Student: What is the target, and where does the binder sit?

Tutor: It is a HIT domain-containing protein from Gammaproteobacteria. The site is a largely hydrophobic helical stretch, with neighbouring strands and loops carrying polar and charged groups. All structures and binding changes here are computed predictions, not observations.

Student: The target sequence is: MIFKKTKCVFCQILSGKLPVSTLYEDEDFLIIMDAYPLTPGHTLVIPKKHEQYLNDLSSDMQRRLFELGAIVMASAAKAGFGEGDSNLLLNDGRQANQTVPHIHLHVIPRSKHDFLRNLPKLVLHITGLFGIQTKRAKLDEHAQRIRKHCNFL

The starting design, a 92-residue minibinder, is: ERRFRIYYFEDDDDDRAELVFEIEFDDDDDDDDDDDVDKILDSLKRLADLIELFDEDVSIEVYVEYDKDGNPRIYVKVRGDADVLRSVLRRR

Backbone model:
Amino acid sequence: MIFKKTKCVFCQILSGKLPVSTLYEDEDFLIIMDAYPLTPGHTLVIPKKHEQYLNDLSSDMQRRLFELGAIVMASAAKAGFGEGDSNLLLNDGRQANQTVPHIHLHVIPRSKHDFLRNLPKLVLHITGLFGIQTKRAKLDEHAQRIRKHCNFL
Amino acid sequence: ERRFRIYYFEDDDDDRAELVFEIEFDDDDDDDDDDDVDKILDSLKRLADLIELFDEDVSIEVYVEYDKDGNPRIYVKVRGDADVLRSVLRRR
């Protein structure tokens, strides 16, 4: 089955065709704010190479992916997102709810009842009602706050 | 056109409650509406599974009903602690 990279939203972002709020970029990775965050500060760590499955990345790339995730997790907490706790989530394959077939590691800052408090907005987004992604300026502000606490080297 | 309503119900005998999101789809003449509704249901069910995974104190049921004119109504029913669910209604 032929996979078409032009349908992948992350490849479109990497080619510069879509605006994003960037935390970090190097030769191999892009880190951005999720435009439809589950919680404030929700970020994505994305390898630039278009691979669907974690095991298609080299061991060094797998290590760096999670290393970057840990740095973002700590930095988002220092920036005041969540209450110090986070989920790291990687959906590996369609049956694991990977909606975009391109590896992306979610970093989700957590606080008490955060998903329930955001649920009305998420329902509106999914159903197309009031389905406006979080405004670019707000995502840029969140990215700036997190970036102040990051040391990616 | 779609309409969005929120209902809140407390159980008589405990500190549990139900928060219901109702999404009404009106006057669609396109046969492709069933496919759109199915995709929306799938997305809502996946969100529900994620939330239940991350928050053990809630249960979420997602389903669709059709009115007499064949218009779909999607329901997302959240059951949980009344104090918690009430706080969702008071959001800024």

Each step mutates the best design so far and is compared with it. What does R3K/F4Y/D55E do?

Tutor: It ranks about the same, so the starting design stays. In the binder's first strand, K3 is off the target and Y4 keeps phenylalanine's contacts with target L124 and L129. The longer loop residue E55 gains a salt bridge to target R110 and a hydrogen bond to the F115 backbone, but approaches negative D114, which may offset them.

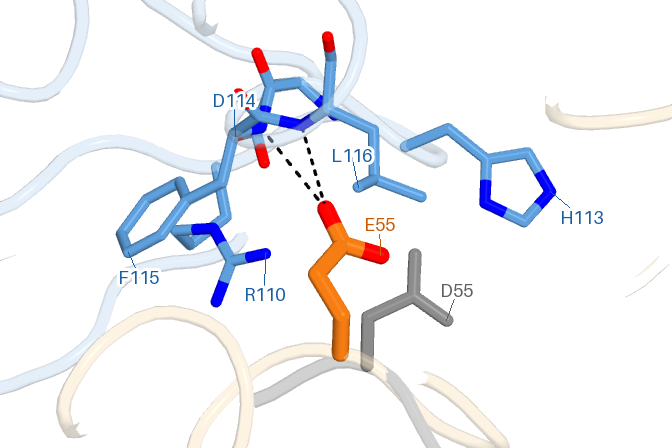
D55E near target R110, D114 and F115, with the old side chain gray, the new one orange and target residues blue. Throughout, dashed lines are the polar contacts of just the one model drawn; only those that persist from model to model count as bonds in the text.

Student: And S43G/R46N, in the first helix?

Tutor: The ranking is essentially unchanged, and neither is kept. Position 43 only grazes target I126 either way. N46 removes a positive charge beside target R94 but loses the hydrogen bond to N97, possibly an even trade.

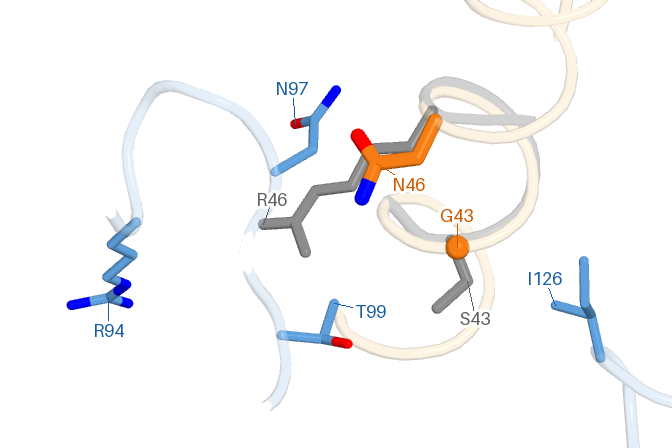
R46N and S43G with target R94, N97, T99 and I126.

Student: What about R46E/V78W?

Tutor: That ranks worse. E46 leaves target N97 and hydrogen-bonds to T99, while W78, in the fourth strand, presses against target L116 and L119, which valine only brushed. The contacts look reasonable and don't explain the drop.

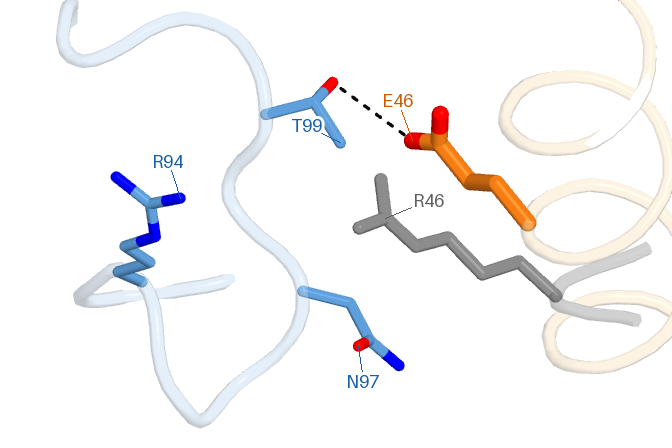
R46E with target R94, N97 and T99.

Student: How does F54L/R92L fare?

Tutor: It ranks better and becomes the best design so far. L54, ending the first helix, still touches target N87 and F115 and adds a backbone hydrogen bond to R110, while binder D55 now forms a salt bridge with that arginine. At the binder's tail, L92 reaches target P120, where arginine had no lasting contact. The smaller residue at 54 may let the helix settle closer, but either mutation could be responsible.

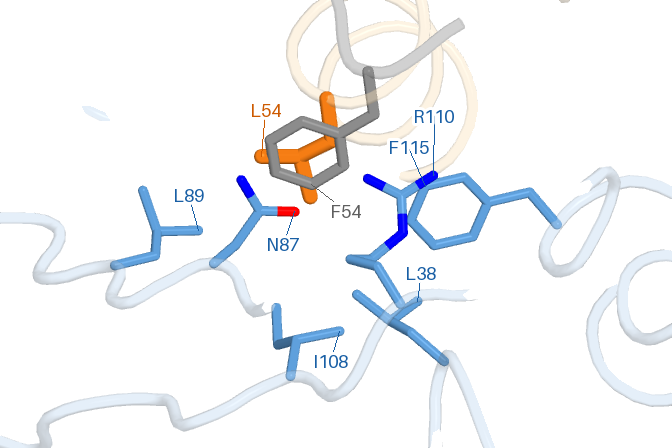
F54L with target N87, R110 and F115.

Student: With those carried forward, what about F21L/V58T/V88G?

Tutor: This one ranks far worse. L21, in the second strand, still meets target P120 and V123. But polar T58 in the loop nearly lets go of target L116, and G88 in the second helix loses P120. The binder's D55 salt bridge goes too. Thinner hydrophobic cover is a plausible cause, and glycine may also loosen the helix.

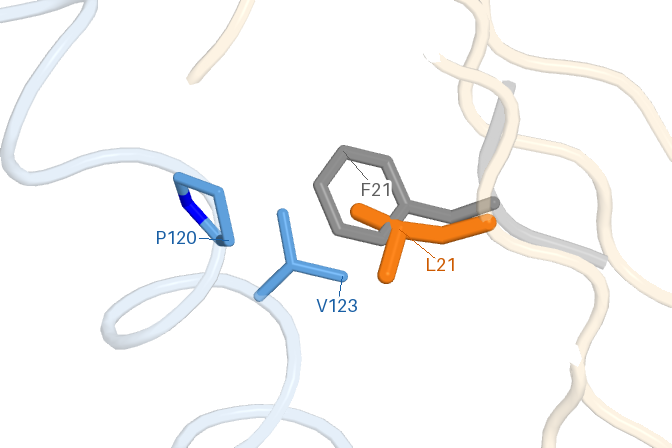
F21L with target P120 and V123.

Student: What comes of F4R/I51F?

Tutor: The design ranks worse. R4 keeps target L129 but loses L124, putting a charge beside greasy side chains. F51, in the first helix, extends from target F115 to L38, L119 and L122. Either the charge or crowding by the ring could outweigh that wider reach.

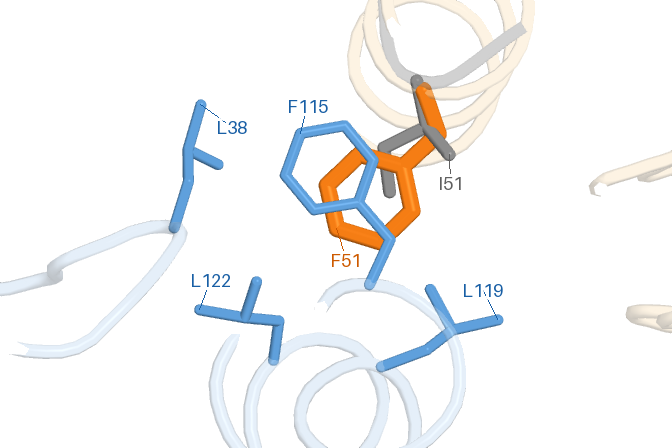
I51F with target L38, F115, L119 and L122.

Student: And L47M/I51M/D55P?

Tutor: It ranks far worse. In the first helix, M47 trades target I126 for L119, and M51 adds L38 and L119 to F115. P55 gives up target F115 and the salt bridge to R110, and binder L54 loses its backbone hydrogen bond. Binder E56 takes over the salt bridge, but proline may distort this turn, and flexible methionines may fit less snugly.

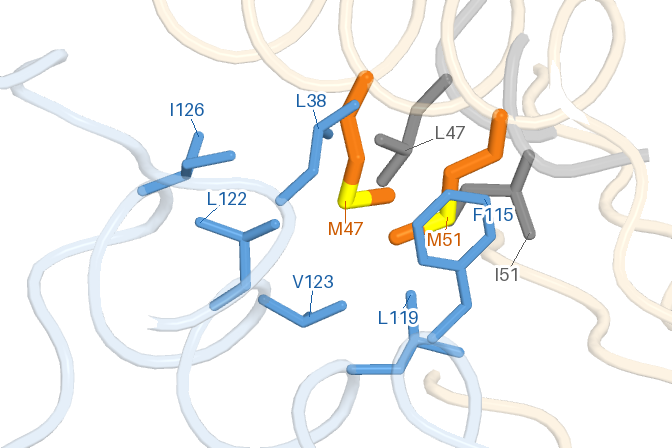
L47M and I51M with target L38, F115, L119, L122 and I126.

Student: Where does V76W/V88D land?

Tutor: It also ranks far worse. W76, in the fourth strand, touches target L119 as well as V123, while binder I60 loses L119. D88 leaves target P120 and lies against L116. A carboxylate beside leucine is probably costly, though the bulky tryptophan could contribute.

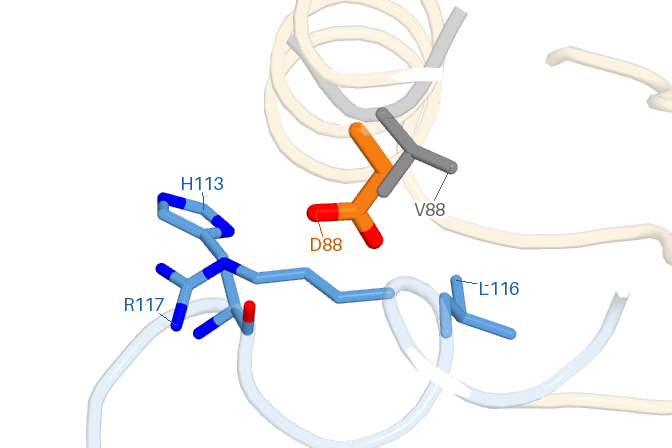
V88D with target H113, L116 and R117, the old binder laid onto the new pose.

Student: What happens with R2K/F4L/V84I?

Tutor: The result ranks better, making it the new best design so far. K2, in the first strand, keeps the hydrogen bond to the backbone of target T127 and the contact with L129, and now also rests against T127. L4 keeps target L129 but gives up L124. In the second helix, I84 meets target H113, L116 and R117 as valine did, perhaps filling the space more fully. No single mutation can take the credit.

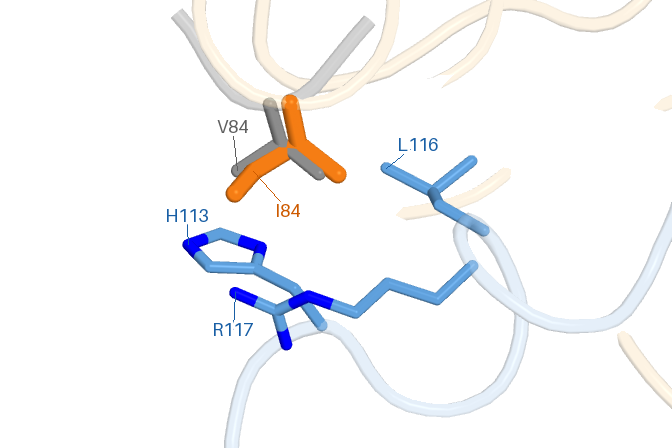
V84I with target H113, L116 and R117.

Student: Building on that, how about I23M/L92W?

Tutor: That pair ranks worse. M23, in the second strand, adds target V123 to T127 and L129, and W92 spreads over target P120, L124 and I132, where leucine now only skimmed P120. Yet binder K2 no longer rests against T127, and binder L47 loses L119. The added reach may disturb the existing fit.

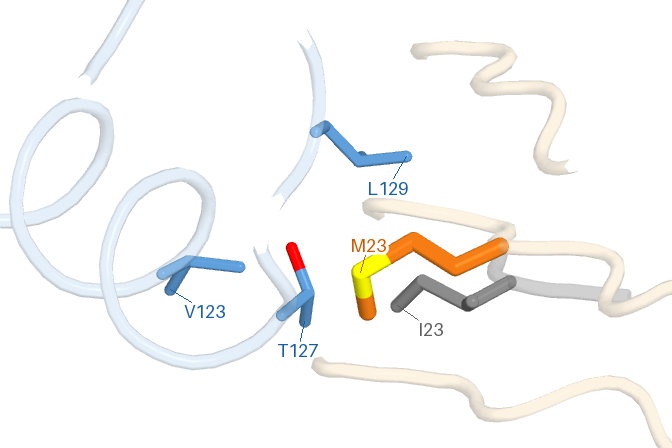
I23M with target V123, T127 and L129.

Student: What does I51W/V78M do?

Tutor: It ranks far worse. W51 touches target F115 and M78 touches L119, just as their predecessors did, while binder D55 loses F115 and binder D81 loses H113. Extra bulk with no new partners may push neighbours away.

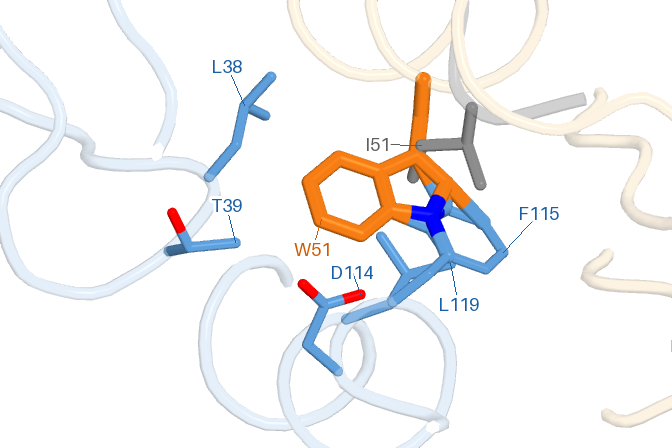
I51W with target L38, F115 and L119.

Student: And K2E/I51Y/L54H?

Tutor: This ranks far worse, and the model cannot place the binder reliably, so the new contacts are unknown. Previously, K2 hydrogen-bonded to target T127, and I51 and L54 both lay against target F115. Polar rings may suit that hydrophobic spot poorly, but the charge reversal at binder position 2 could matter too.

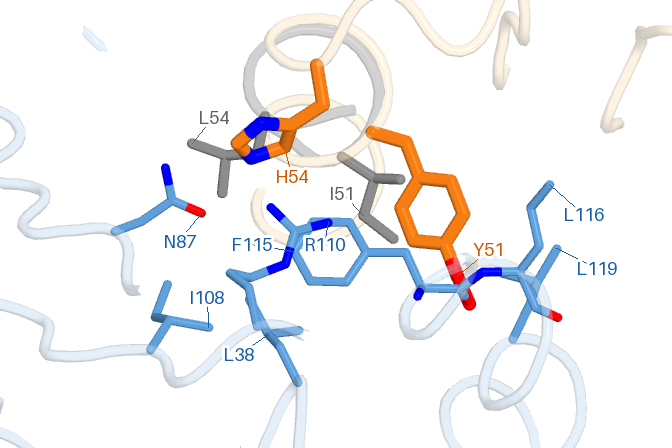
L54H and I51Y with target N87, R110 and F115.

Student: How does I51A/I60A/D81R compare?

Tutor: It ranks worse. A51 exchanges target F115 for L119, and A60, in the third strand, loses L119. R81, in the fourth strand, adds a hydrogen bond to target H113, which aspartate already touched. The alanines probably leave gaps that this bond cannot make up for.

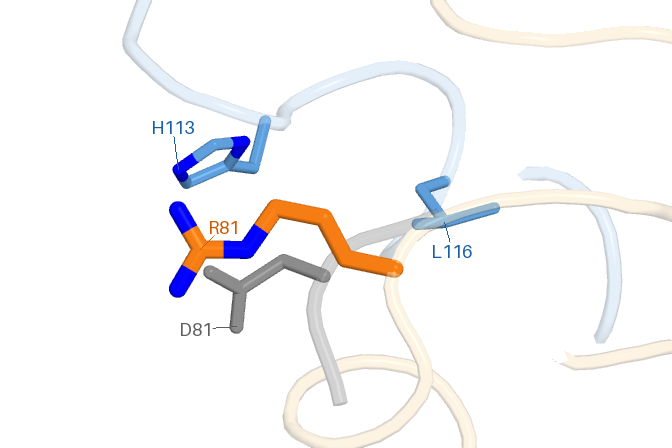
D81R with target H113 and L116.

Student: What about L50A/L54F/V58I?

Tutor: The combination ranks far worse. A50, in the first helix, loses target L38 and L89. The restored F54 adds target L89 and I108 but lacks the backbone hydrogen bond to R110, while I58 still meets L116. Both losses are plausible causes, and this step cannot separate them.

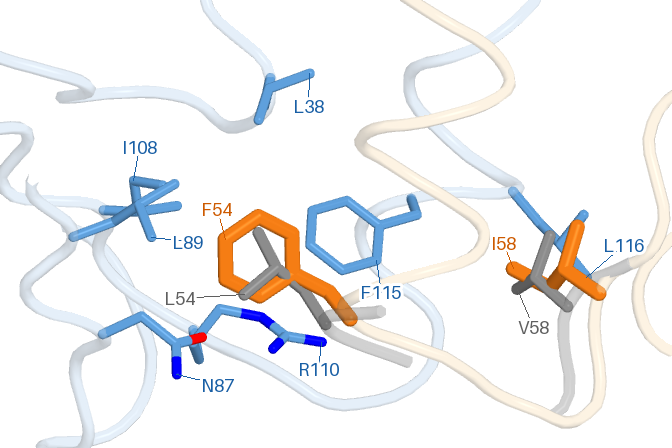
L54F and V58I with target N87, L89, I108, R110, F115 and L116.

Student: What is the result of R46Q/D55E/D81R?

Tutor: It ranks far worse. Q46 hydrogen-bonds to target T99 instead of N97, E55 keeps aspartate's partners, including R110, and R81 hardly reaches target H113. Elsewhere, binder L54 loses its backbone hydrogen bond, and binder I60 and V76 lose target L119 and V123, suggesting a shift in how the binder sits.

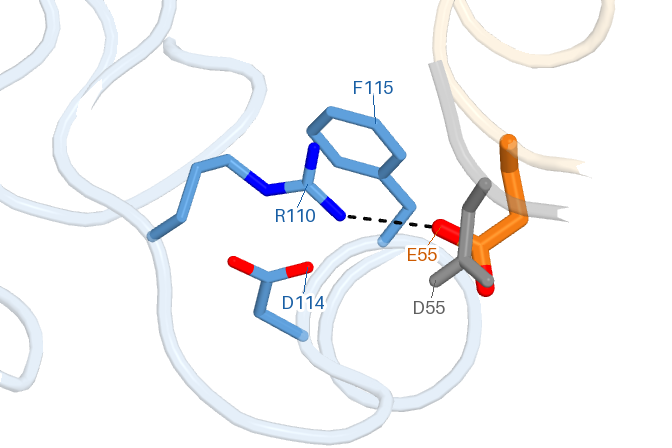
D55E with target R110, D114 and F115.

Student: And I51L/D55E?

Tutor: Though chemically mild, it ranks far worse. L51 still touches target F115. E55 keeps the salt bridge to target R110, near D114, but leaves F115. Binder L47 and I60 lose target L119, and binder V76 loses V123. Glutamate was tolerated in the first step, alongside other mutations, so any cost from it probably depends on its surroundings; the changed branching at 51 could also matter.

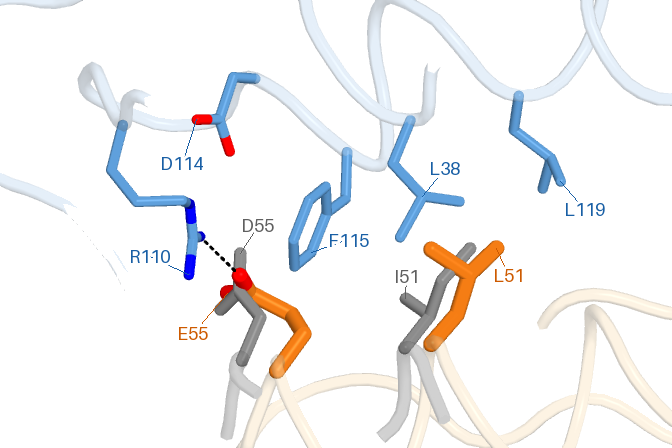
D55E and I51L with target R110, D114, F115 and L119.

Student: How does F21L/D42A/V58I turn out?

Tutor: It ranks worse. L21 keeps target P120 and V123, and I58 adds F115 to L116. A42, in the first helix, loses the salt bridge to target R94, while binder L4 and L47 slip off L129 and I126. The missing charge pair may contribute, as may losing the aromatic ring at 21.

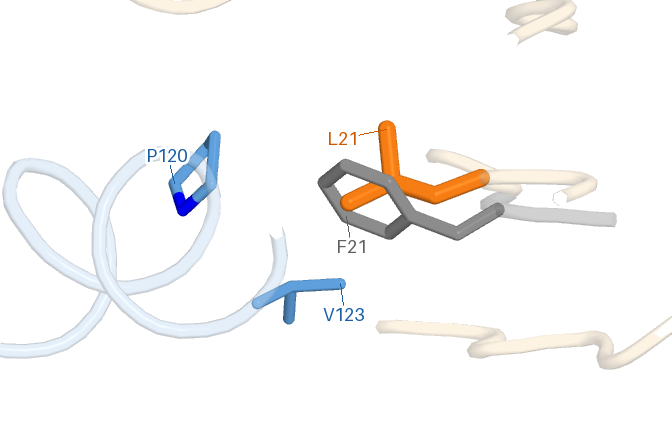
F21L with target P120 and V123.

Student: What about I40L/R79M/I84W?

Tutor: The design ranks far worse. L40, in the first helix, adds target I126 to T127, and M79, in the fourth strand, loses arginine's faint contact with L116. W84 hydrogen-bonds to target H113 but gives up R117. Binder D81 loses H113, and binder L47 and I60 lose L119, so the large ring may be wedging the surfaces apart.

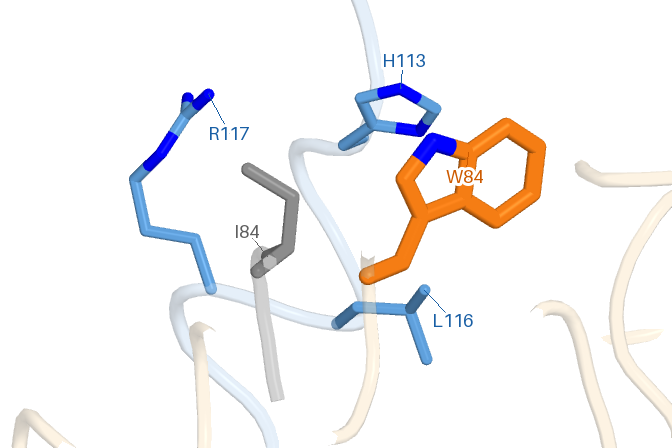
I84W with target H113, L116 and R117.

Student: Which design is best overall?

Tutor: The one carrying F54L/R92L and R2K/F4L/V84I. It ranks far better than the start, with a confidently predicted interface.

Its sequence is: EKRLRIYYFEDDDDDRAELVFEIEFDDDDDDDDDDDVDKILDSLKRLADLIELLDEDVSIEVYVEYDKDGNPRIYVKVRGDADILRSVLRRL

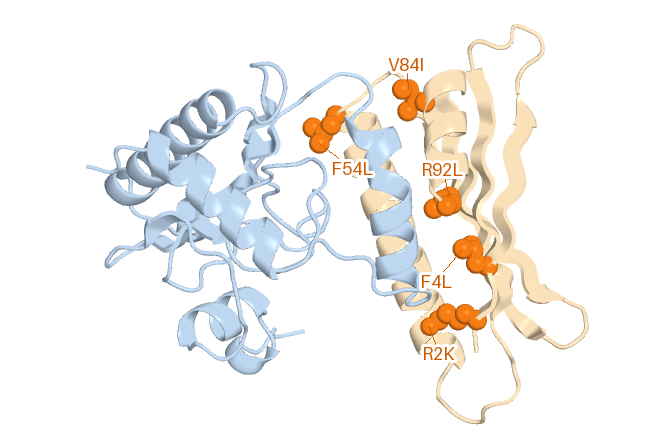
The final complex, with the target pale blue, the binder pale orange and side chains that differ from the start as orange spheres.

Student: So what does this target want from a binder?

Tutor: The predictions favor mostly medium-sized hydrophobic side chains along its helical stretch. Binder I51 and L54 cover target F115, V58 and I84 cover L116, and L47, I60 and V78 gather around L119. Binder F21, L44, V76 and V88 cover the patch at target P120 and V123, while L4, I23 and I40 meet the T127 to L129 end. Binder L50 reaches target L38 and L89.

Around that core, they favor acidic binder residues at 42 and 55, paired with target R94 and R110, a backbone hydrogen bond from binder 54 to R110, and lysine at 2, hydrogen-bonded to the T127 backbone.

They disfavor designs with tryptophan added to the interface, core positions trimmed to alanine or glycine, or charges placed against leucines. Every design that replaces binder I51 ranks worse, though each carries other mutations, so these are patterns rather than isolated effects. Above all, the predictions favor preserving the fit around target F115 and L119 over simply touching more residues.